Our target is an Immunity protein 35 domain-containing protein from Gammaproteobacteria, or possibly one domain of it: MNISQARDLVNQYLQVEEKKVNEFGCALPNYVNPNIKLVIDEKHTKTHDFGWVFYFNDKKFIETNNWEYALGGNAPIIVDKARTDLIHTGTAHPIEYYVNNYLKNGDPFKE

Our starting binder is a nanobody: DVQLVESGGGLVQPGGSLRLSCAASESGIRYSLMAWYRQGPGEQRELVAVIYNNGSLNYADSVKGRFTISRDNAKNMVYLLMSNLRPEDTAVYYCNRFFSDPWGQGTQVTVSS

Co-folded model of the target and the binder:
């Protein structure tokens, strides 16, 4: 898998998550779509020997640096070029913690 | 994997009010899309209220007009103000970010005469 294929895989996932977060409560009276747009933060995407670590956030945050738009819990996504799936991480630790756990144990959350 | 701690539950009569609080073990919560969930006896956990990063609010039909979600980023707190409580609101209430963290222990709300 090359980086272009990895971006496509991540973007497909983000499109699904974007729809889910925007659709919560859509059956309620007076619902207004919050218009969250999930995009890859290309500036912070990192390349490793095994593949890539993709960051993402609300487009409004990436464009404005206004912390009112910043998402939380939007953990970075590992893509291993030898795999065909996404590997999710967490936000309680630096990214190196999750990458090292993945490389050692096949699971970002297993020390 | 951020630790979230729910508090403020208790026993209350029908028509009563409670304010639930959600505190994070660290400072990450103030940037979050935050949600409250509840799980009644023998039921699956259901989403109750969401506060979006732009400040927009959404509610499940069953609580609209009675519950208010809010956020205080300076205090790293999220709240659920519940009013006009009904017996069917009896549940363990959990806070979480929309992009998952481990579930906390929750806080029990019991509405009974």
């Amino acid at each position: 898998m090359n980086i272009s294929q990895a971006r496509d895989l991540v973007n497909q996932y983000l499109q699904v998550e974007e729809k889910k977060v925007n659709e919560f409560g859509c059956a309620l009276p007076n619902y207004v779509n919050p218009n969250i747009k999930l995009v890859i933060d290309e500036k912070h995407t990192k390349t490793h020997d095994f593949g890539w670590v993709f960051y993402f956030n609300d487009k409004k945050f990436i464009e404005t640096n206004n912390w009112e738009y910043a998402l939380g819990g939007n953990a970075p996504i590992i893509v291993d070029k030898a795999r065909t799936d996404l590997i999710h991480t967490g936000t309680a630790h630096p990214i190196e913690y999750y990458v090292n756990n993945y490389l050692k144990n096949g699971d970002p959350f297993k020390e | 994997d951020v630790q979230l701690v729910e508090s403020g539950g208790g026993l209350v009569q029908p028509g009563g009010s409670l304010r639930l609080s959600c505190a994070a073990s660290e400072s990450g919560i103030r940037y979050s899309l935050m949600a409250w969930y509840r799980q009644g006896p023998g039921e699956q956990r259901e989403l109750v209220a969401v506060i979006y990063n732009n400040g927009s609010l959404n509610y499940a039909d069953s609580v609209k007009g009675r519950f208010t979600i809010s956020r205080d980023n300076a205090k790293n707190m999220v709240y659920l103000l519940m009013s006009n409580l009904r017996p069917e609101d009896t549940a363990v209430y959990y806070c979480n970010r929309f992009f998952s963290d481990p579930w906390g222990q929750g806080t029990q709300v019991t509405v009974s005469s």

Residues are numbered sequentially along each chain, without an antibody numbering scheme. The site on the target includes a helical stretch with E17, K20 and V21, a loop running on from F24, a segment from W67 to N74, and a loop around T91 and A92. Every structure and outcome we will see comes from computational prediction, with nothing measured in the lab.

Mutations are always in the binder. Each mutant is compared with the parent sequence, meaning whichever design leads at that point.

## Mutant 1

We begin with Y31F, N58L and R97S, and the modelled interface deteriorates. In the parent sequence, Y31 lies against the target's W67 and A70, N58 hydrogen-bonds to the backbone of target F24, and R97 to target T91. Leucine cannot hydrogen-bond through its side chain and serine has little reach, but the mutant has no reliable placement, so we cannot assign blame. We keep the starting sequence.

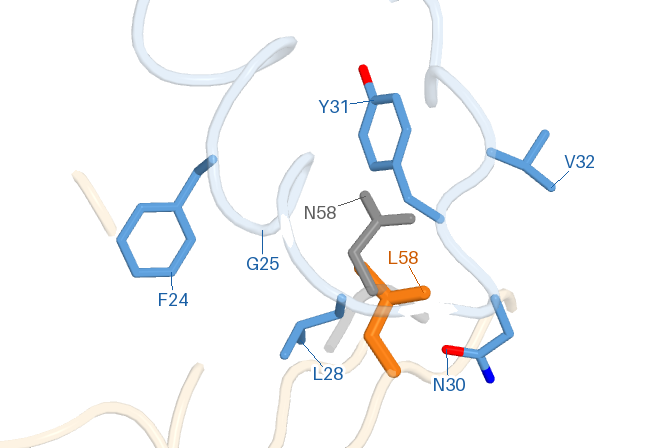
N58L near target F24, G25 and L28, with the old side chain gray, the new one orange and the target's residues blue. The close-ups each come from a single predicted structure, whose polar contacts are dashed; the text follows the consensus of the predictions, so the two can differ.

## Mutant 2

D101L, in CDR3, is predicted to be deleterious. The aspartate has no consistent contact with the target, yet with leucine the binding mode becomes uncertain. The contacts don't explain this, and D101 stays.

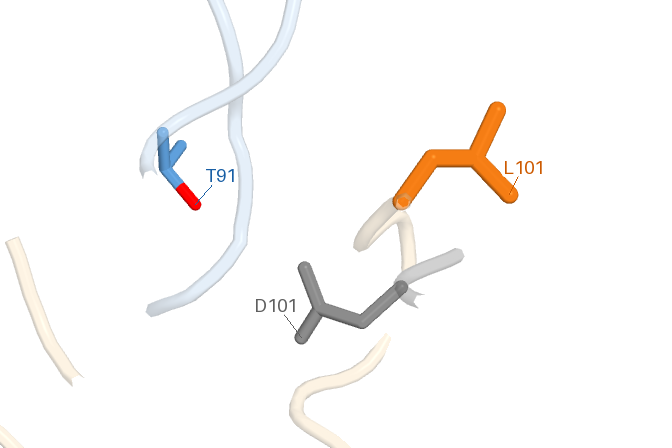
D101L beside target T91.

## Mutant 3

Y31S, N54S and F98L together score far below the parent sequence. They remove the aromatic rings that meet target W67 and A70 on one side and K20 and V21 on the other, while N54 only grazes target E68. Lost packing may be why no dependable complex emerges. We discard all three.

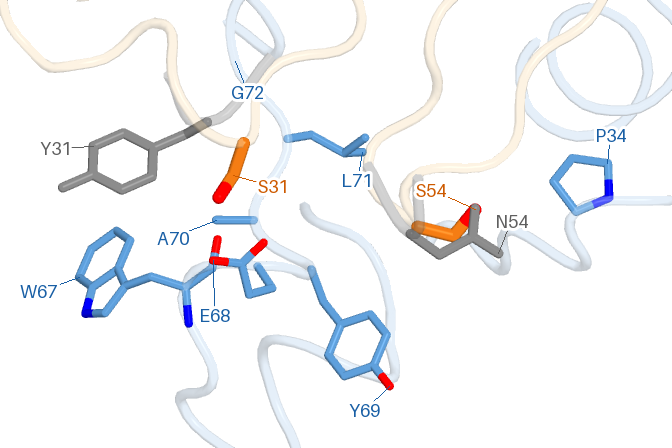
Y31S and N54S, overlaid on the earlier pose, near target W67, E68 and A70.

## Mutant 4

With N54Y in CDR2, the predicted effect is positive. Where asparagine just brushed target E68, tyrosine rests against target P34, and aromatic rings generally pair well with proline. The binder's N58 also gains a hydrogen bond to the backbone of target P29. Either could contribute, and this mutant becomes the parent sequence.

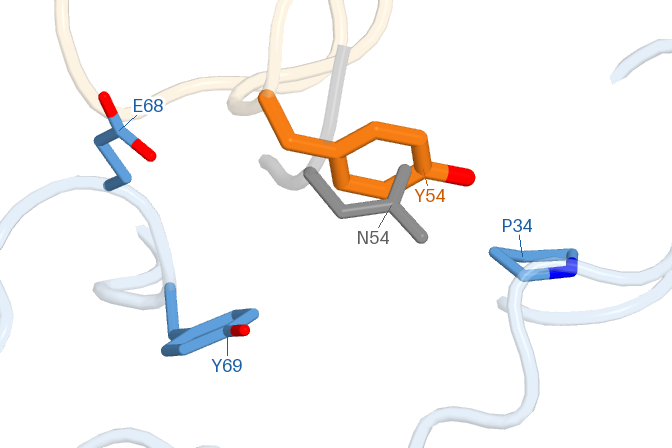
N54Y with target P34, E68 and Y69.

## Mutant 5

F98W is predicted to destabilize the complex severely. The CDR3 phenylalanine sits against target K20, V21 and F24, whereas the tryptophan mutant finds no convincing position. The double ring is presumably too bulky or the wrong shape here, so we leave it behind.

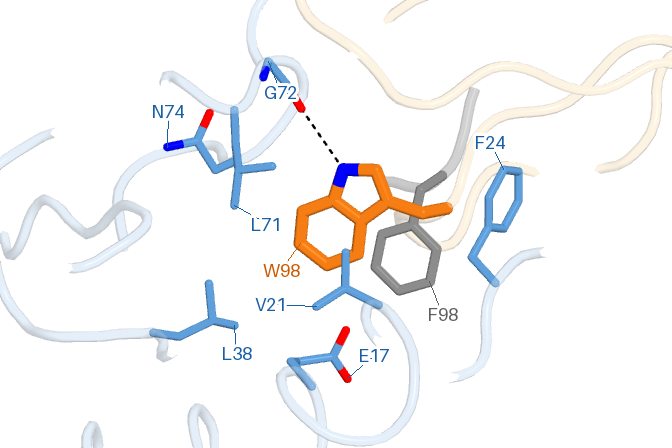
F98W among target E17, V21, F24 and L71.

## Mutant 6

Next comes L33F in CDR1, and the modelled interface deteriorates sharply. Leucine fits against the target's hydrophobic V21 and F24. Phenylalanine is hydrophobic too, but larger and more rigid, and the docking becomes unreliable, which suggests a snug spot where shape matters. L33 remains.

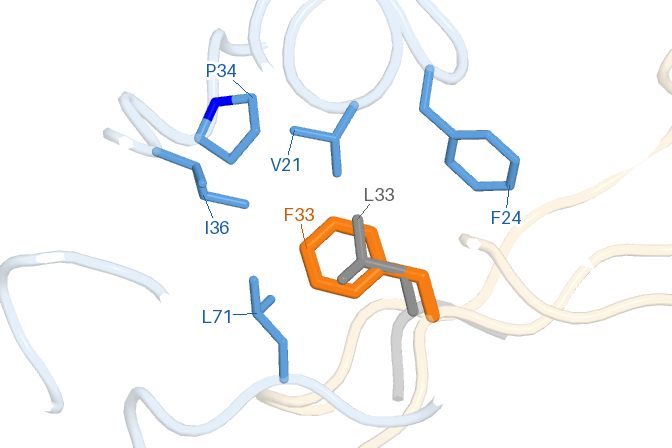
L33F with target V21, F24, I36 and L71.

## Mutant 7

Y52H scores below the parent sequence. This CDR2 tyrosine hydrogen-bonds to the backbone of target F24 and leans on target P34. Histidine is shorter and probably cannot do both, though its placement is too uncertain to check. We retain tyrosine.

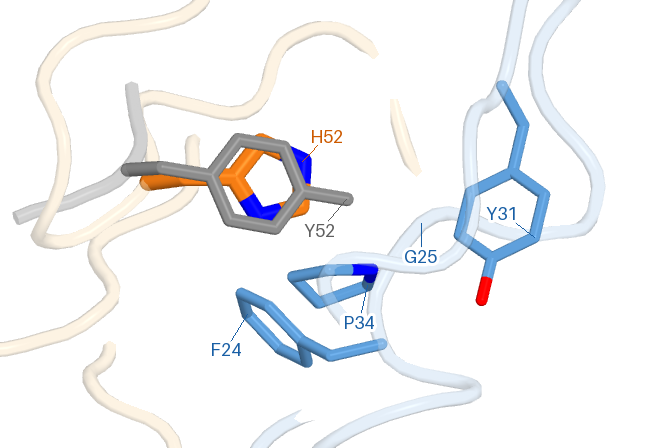
Y52H near target F24, G25 and P34.

## Mutant 8

For F99Y, the predicted effect is strongly negative. F99, in CDR3, nestles among target F56, L71, G73 and N74. Adding just a hydroxyl leaves no trustworthy pose, perhaps because this pocket offers it neither room nor a suitable partner. F99 is kept.

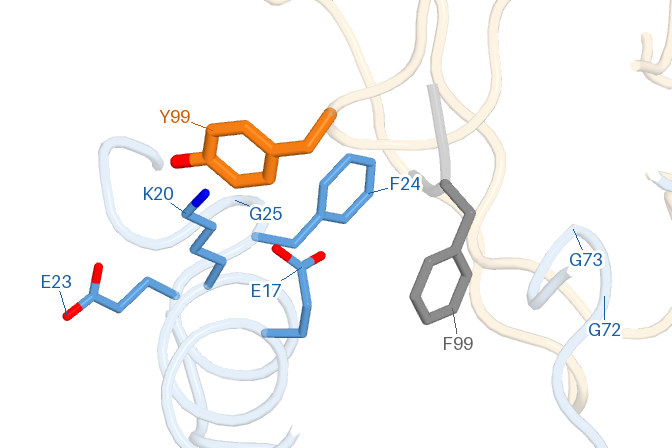
F99Y, overlaid on the earlier pose, near target K20, F24, G72 and G73.

## Mutant 9

Y31F, F98Y and F99G in combination are predicted to be highly deleterious. Y31 now only skims target A70, but F98 and F99 both pack into the site, and the mutant cannot be placed with confidence. Glycine would empty the pocket at target F56 and L71, making it a plausible culprit, although it is not tested alone. The parent sequence stands.

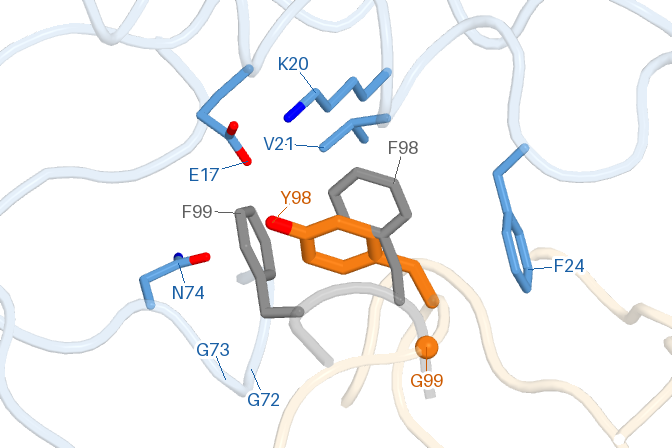
F98Y and F99G near target K20, V21, F24 and G73.

## Mutant 10

R97S, now on its own, is predicted to destabilize the complex. Arginine hydrogen-bonds to target T91, while serine makes no lasting contact. The binder's D1 and Y52 also lose their bonds to the backbones of target T91 and F24, though its N53 gains one to the backbone of target E68. The long arginine seems to support contacts beyond its own, and we keep it.

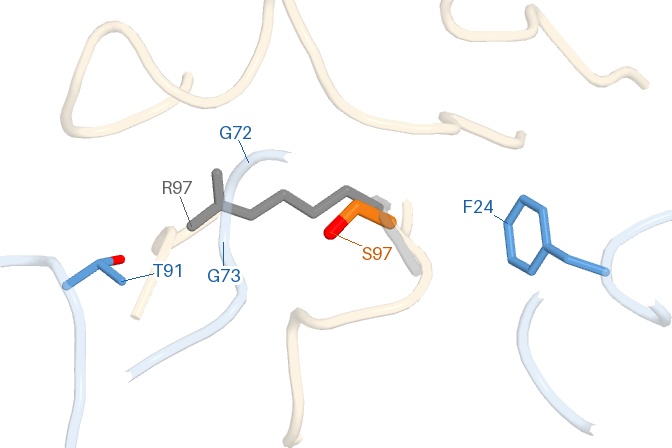
R97S with target F24, G72, G73 and T91.

## Mutant 11

With L33I, N53L and F98S, the modelled interface deteriorates badly. L33 and F98 share the target's V21 and F24, and N53 hydrogen-bonds to the backbone of target Y69 and A70. No credible binding mode remains, possibly because hydrophobic packing and polar bonds are disturbed at once. None of these goes forward.

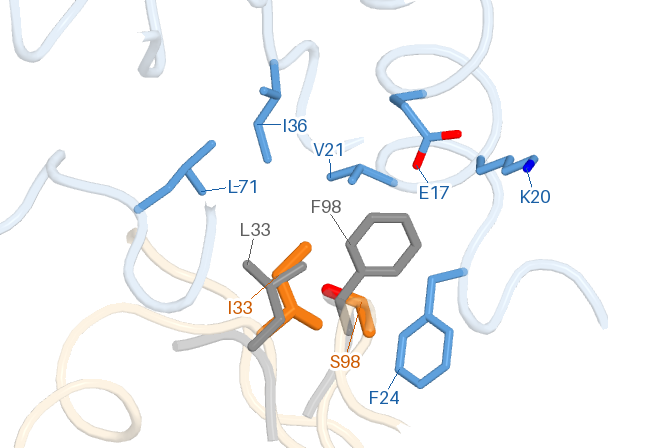
F98S and L33I near target K20, V21, F24 and I36.

## Mutant 12

Y52V lands far below the parent sequence. Valine has neither a hydroxyl for the target's F24 backbone nor a ring for its P34, and the complex is poorly defined. Histidine, which keeps a ring and some polarity, cost less, so both features probably count. Y52 stays.

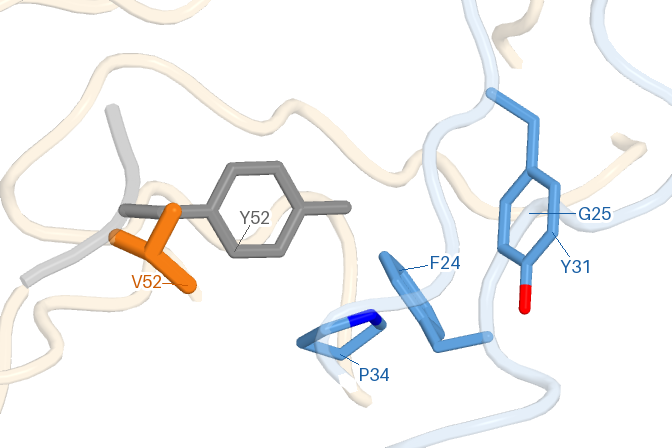
Y52V near target F24, G25 and P34.

## Mutant 13

M34T in CDR1 is predicted to be beneficial. Methionine and threonine both make only glancing contact with target F24, but the binder's framework residue L47 now meets target G25. The effect may be indirect, through a small shift in how the nanobody sits. We adopt it into the parent sequence.

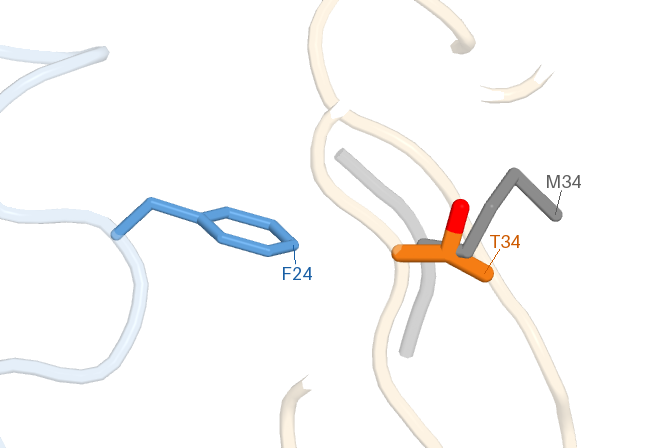
M34T beside target F24.

## Mutant 14

The predicted effect of L33I, Y54D and F99N is heavily negative. In the parent sequence, L33 contacts target V21, F24 and I36, Y54 now lies against target Y69, and F99 fills its pocket. Swapping those rings for small polar groups likely sacrifices packing, but without a reliable structure we cannot separate the mutations. We drop them.

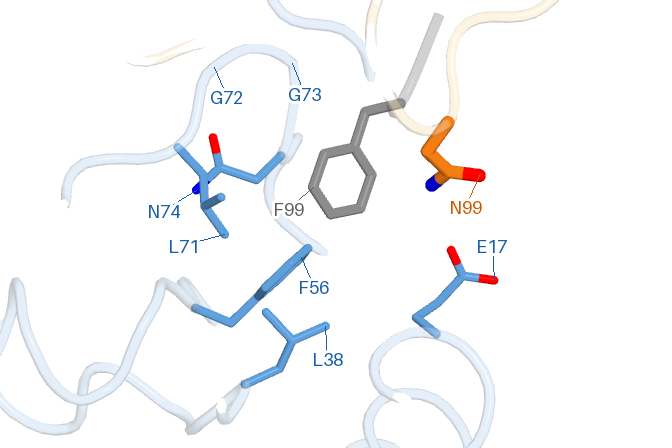
F99N, overlaid on the earlier pose, among target L38, F56, L71 and N74.

## Mutant 15

R97T is predicted to destabilize the complex greatly. Arginine by now touches target F24, G72, G73 and T91 only lightly, and threonine keeps just the touch on F24. The binder's N53 gains contact with target L71, but its D1 loses backbone hydrogen bonds to target T91 and A92, and its packing against A92. As with serine, shortening this side chain appears to loosen the binder's N-terminus. R97 remains.

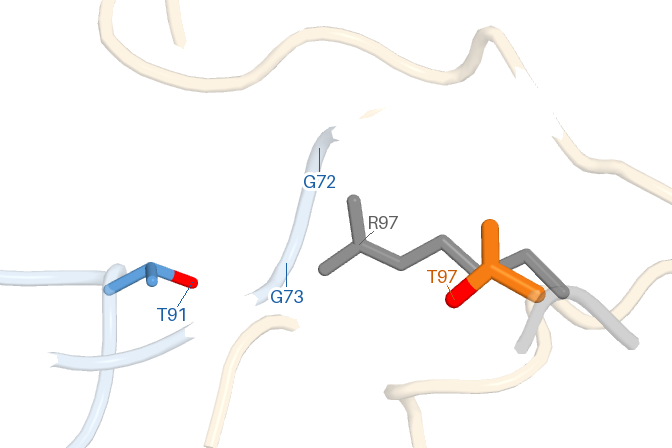
R97T with target G72, G73 and T91.

## Mutant 16

We combine Y54G, N96M and F98Y, and the modelled interface improves. The binder's Y98 keeps the ring contacts with target K20, V21 and F24, and adds hydrogen bonds to target E17 and the V21 backbone. G54 gives up most contact with target Y69, while M96, like the asparagine before it, hardly reaches target F24.

Elsewhere, the binder's Y52 settles against target F24 and its N53 against target Y69 and L71, while its D1 loses packing with the target's own Y98. The new hydrogen bonds are an attractive explanation, but no mutation is isolated. All three enter the parent sequence.

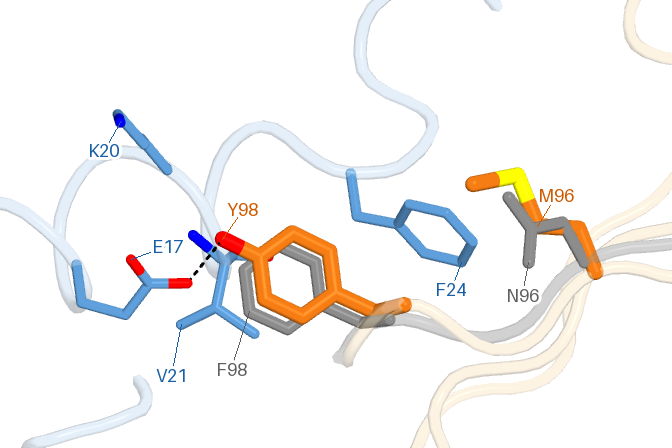
F98Y and N96M with target E17, K20, V21 and F24.

## Mutant 17

M96A, Y98V and F99L together score far below the parent sequence. M96 has little contact to lose, but valine cannot reproduce the tyrosine's bond to target E17, and leucine offers less surface to target F56 and L71. Losing both rings may be why the docking turns uncertain. We keep the parent sequence.

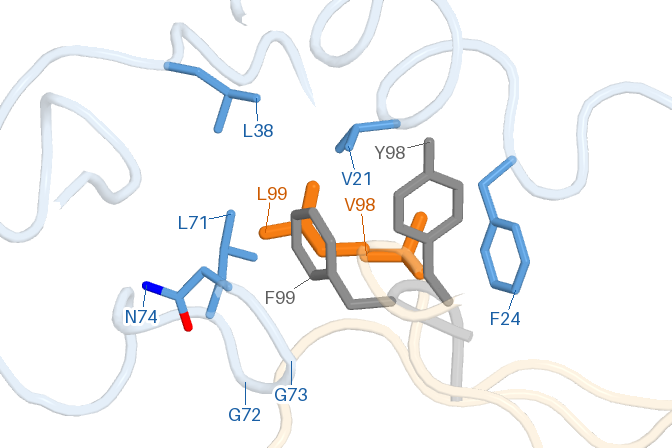
F99L and Y98V near target V21, F24, L71 and N74.

## Mutant 18

Y31F, this time alone, is predicted to stabilize the complex. Tyrosine was only brushing target A70, L71 and G72, and phenylalanine has no persistent contact. Instead, the binder's neighbouring R30 comes to lie against target A70 and G72, as its R97 leaves G72. The gain may come from CDR1 rearranging, and we carry F31 forward. Notice that this mutation also appeared in two losing combinations, on earlier parent sequences.

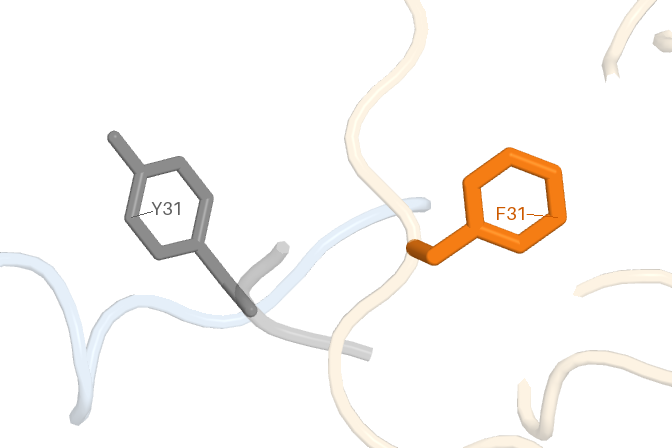
Y31F, with the old binder overlaid on the new pose and no target residue close enough to be drawn.

## Mutant 19

S32A is predicted to be strongly deleterious. Alanine preserves the contact with target L71 but loses serine's hydrogen bond to the backbone of target A70. The binder's R30 also loses its packing against target A70 and G72, although its D1 gains a bond to the backbone of target A92. The small hydroxyl probably holds CDR1 in place, so S32 stays.

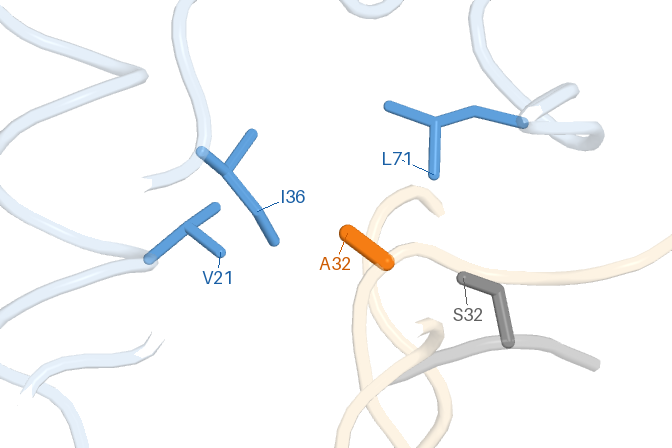
S32A, with the old binder overlaid on the new pose, near target V21, I36 and L71.

## The resulting design

The best design overall is mutant 18, carrying Y31F, M34T, Y54G, N96M and F98Y: DVQLVESGGGLVQPGGSLRLSCAASESGIRFSLTAWYRQGPGEQRELVAVIYNGGSLNYADSVKGRFTISRDNAKNMVYLLMSNLRPEDTAVYYCMRYFSDPWGQGTQVTVSS

It scores far above the starting nanobody, and its interface is predicted with confidence.

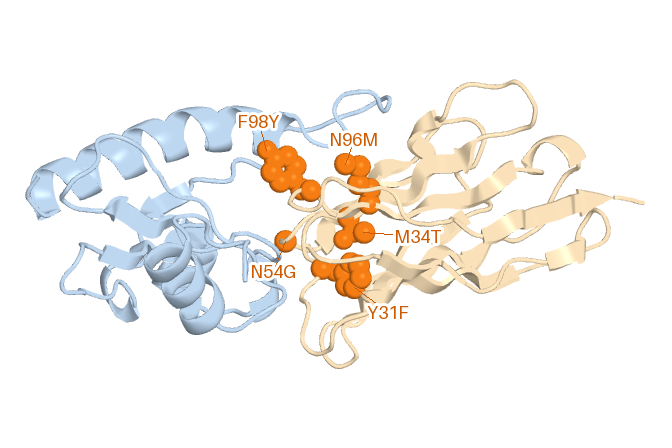
The whole final complex, with the target pale blue, the binder pale orange and the side chains that differ from the start as orange spheres.

So what does this target want? The predictions favor closely fitted hydrophobic side chains at the centre: phenylalanine at binder position 99 against target F56 and L71, leucine at 33 against target V21, F24 and I36, and a single aromatic ring at 98, where tyrosine can also reach target E17.

Around these, they favor hydrogen bonds to the target's backbone, from tyrosine at binder position 52 to F24 and from serine at 32 to A70. The final model adds the binder's R30 bonding to the backbone of target W67 and A70, its N53 to target D58, and a salt bridge from its R71 to target E68, though none is tested alone. Arginine at 97 and aspartate at 101 are worth keeping despite little direct contact, while positions 31, 34 and 54 offer room for adjustment.

What the predictions disfavor is extra bulk at 33, tryptophan at 98, a hydroxyl on the ring at 99, shorter side chains at 52 or 97, and removing the hydroxyl at 32.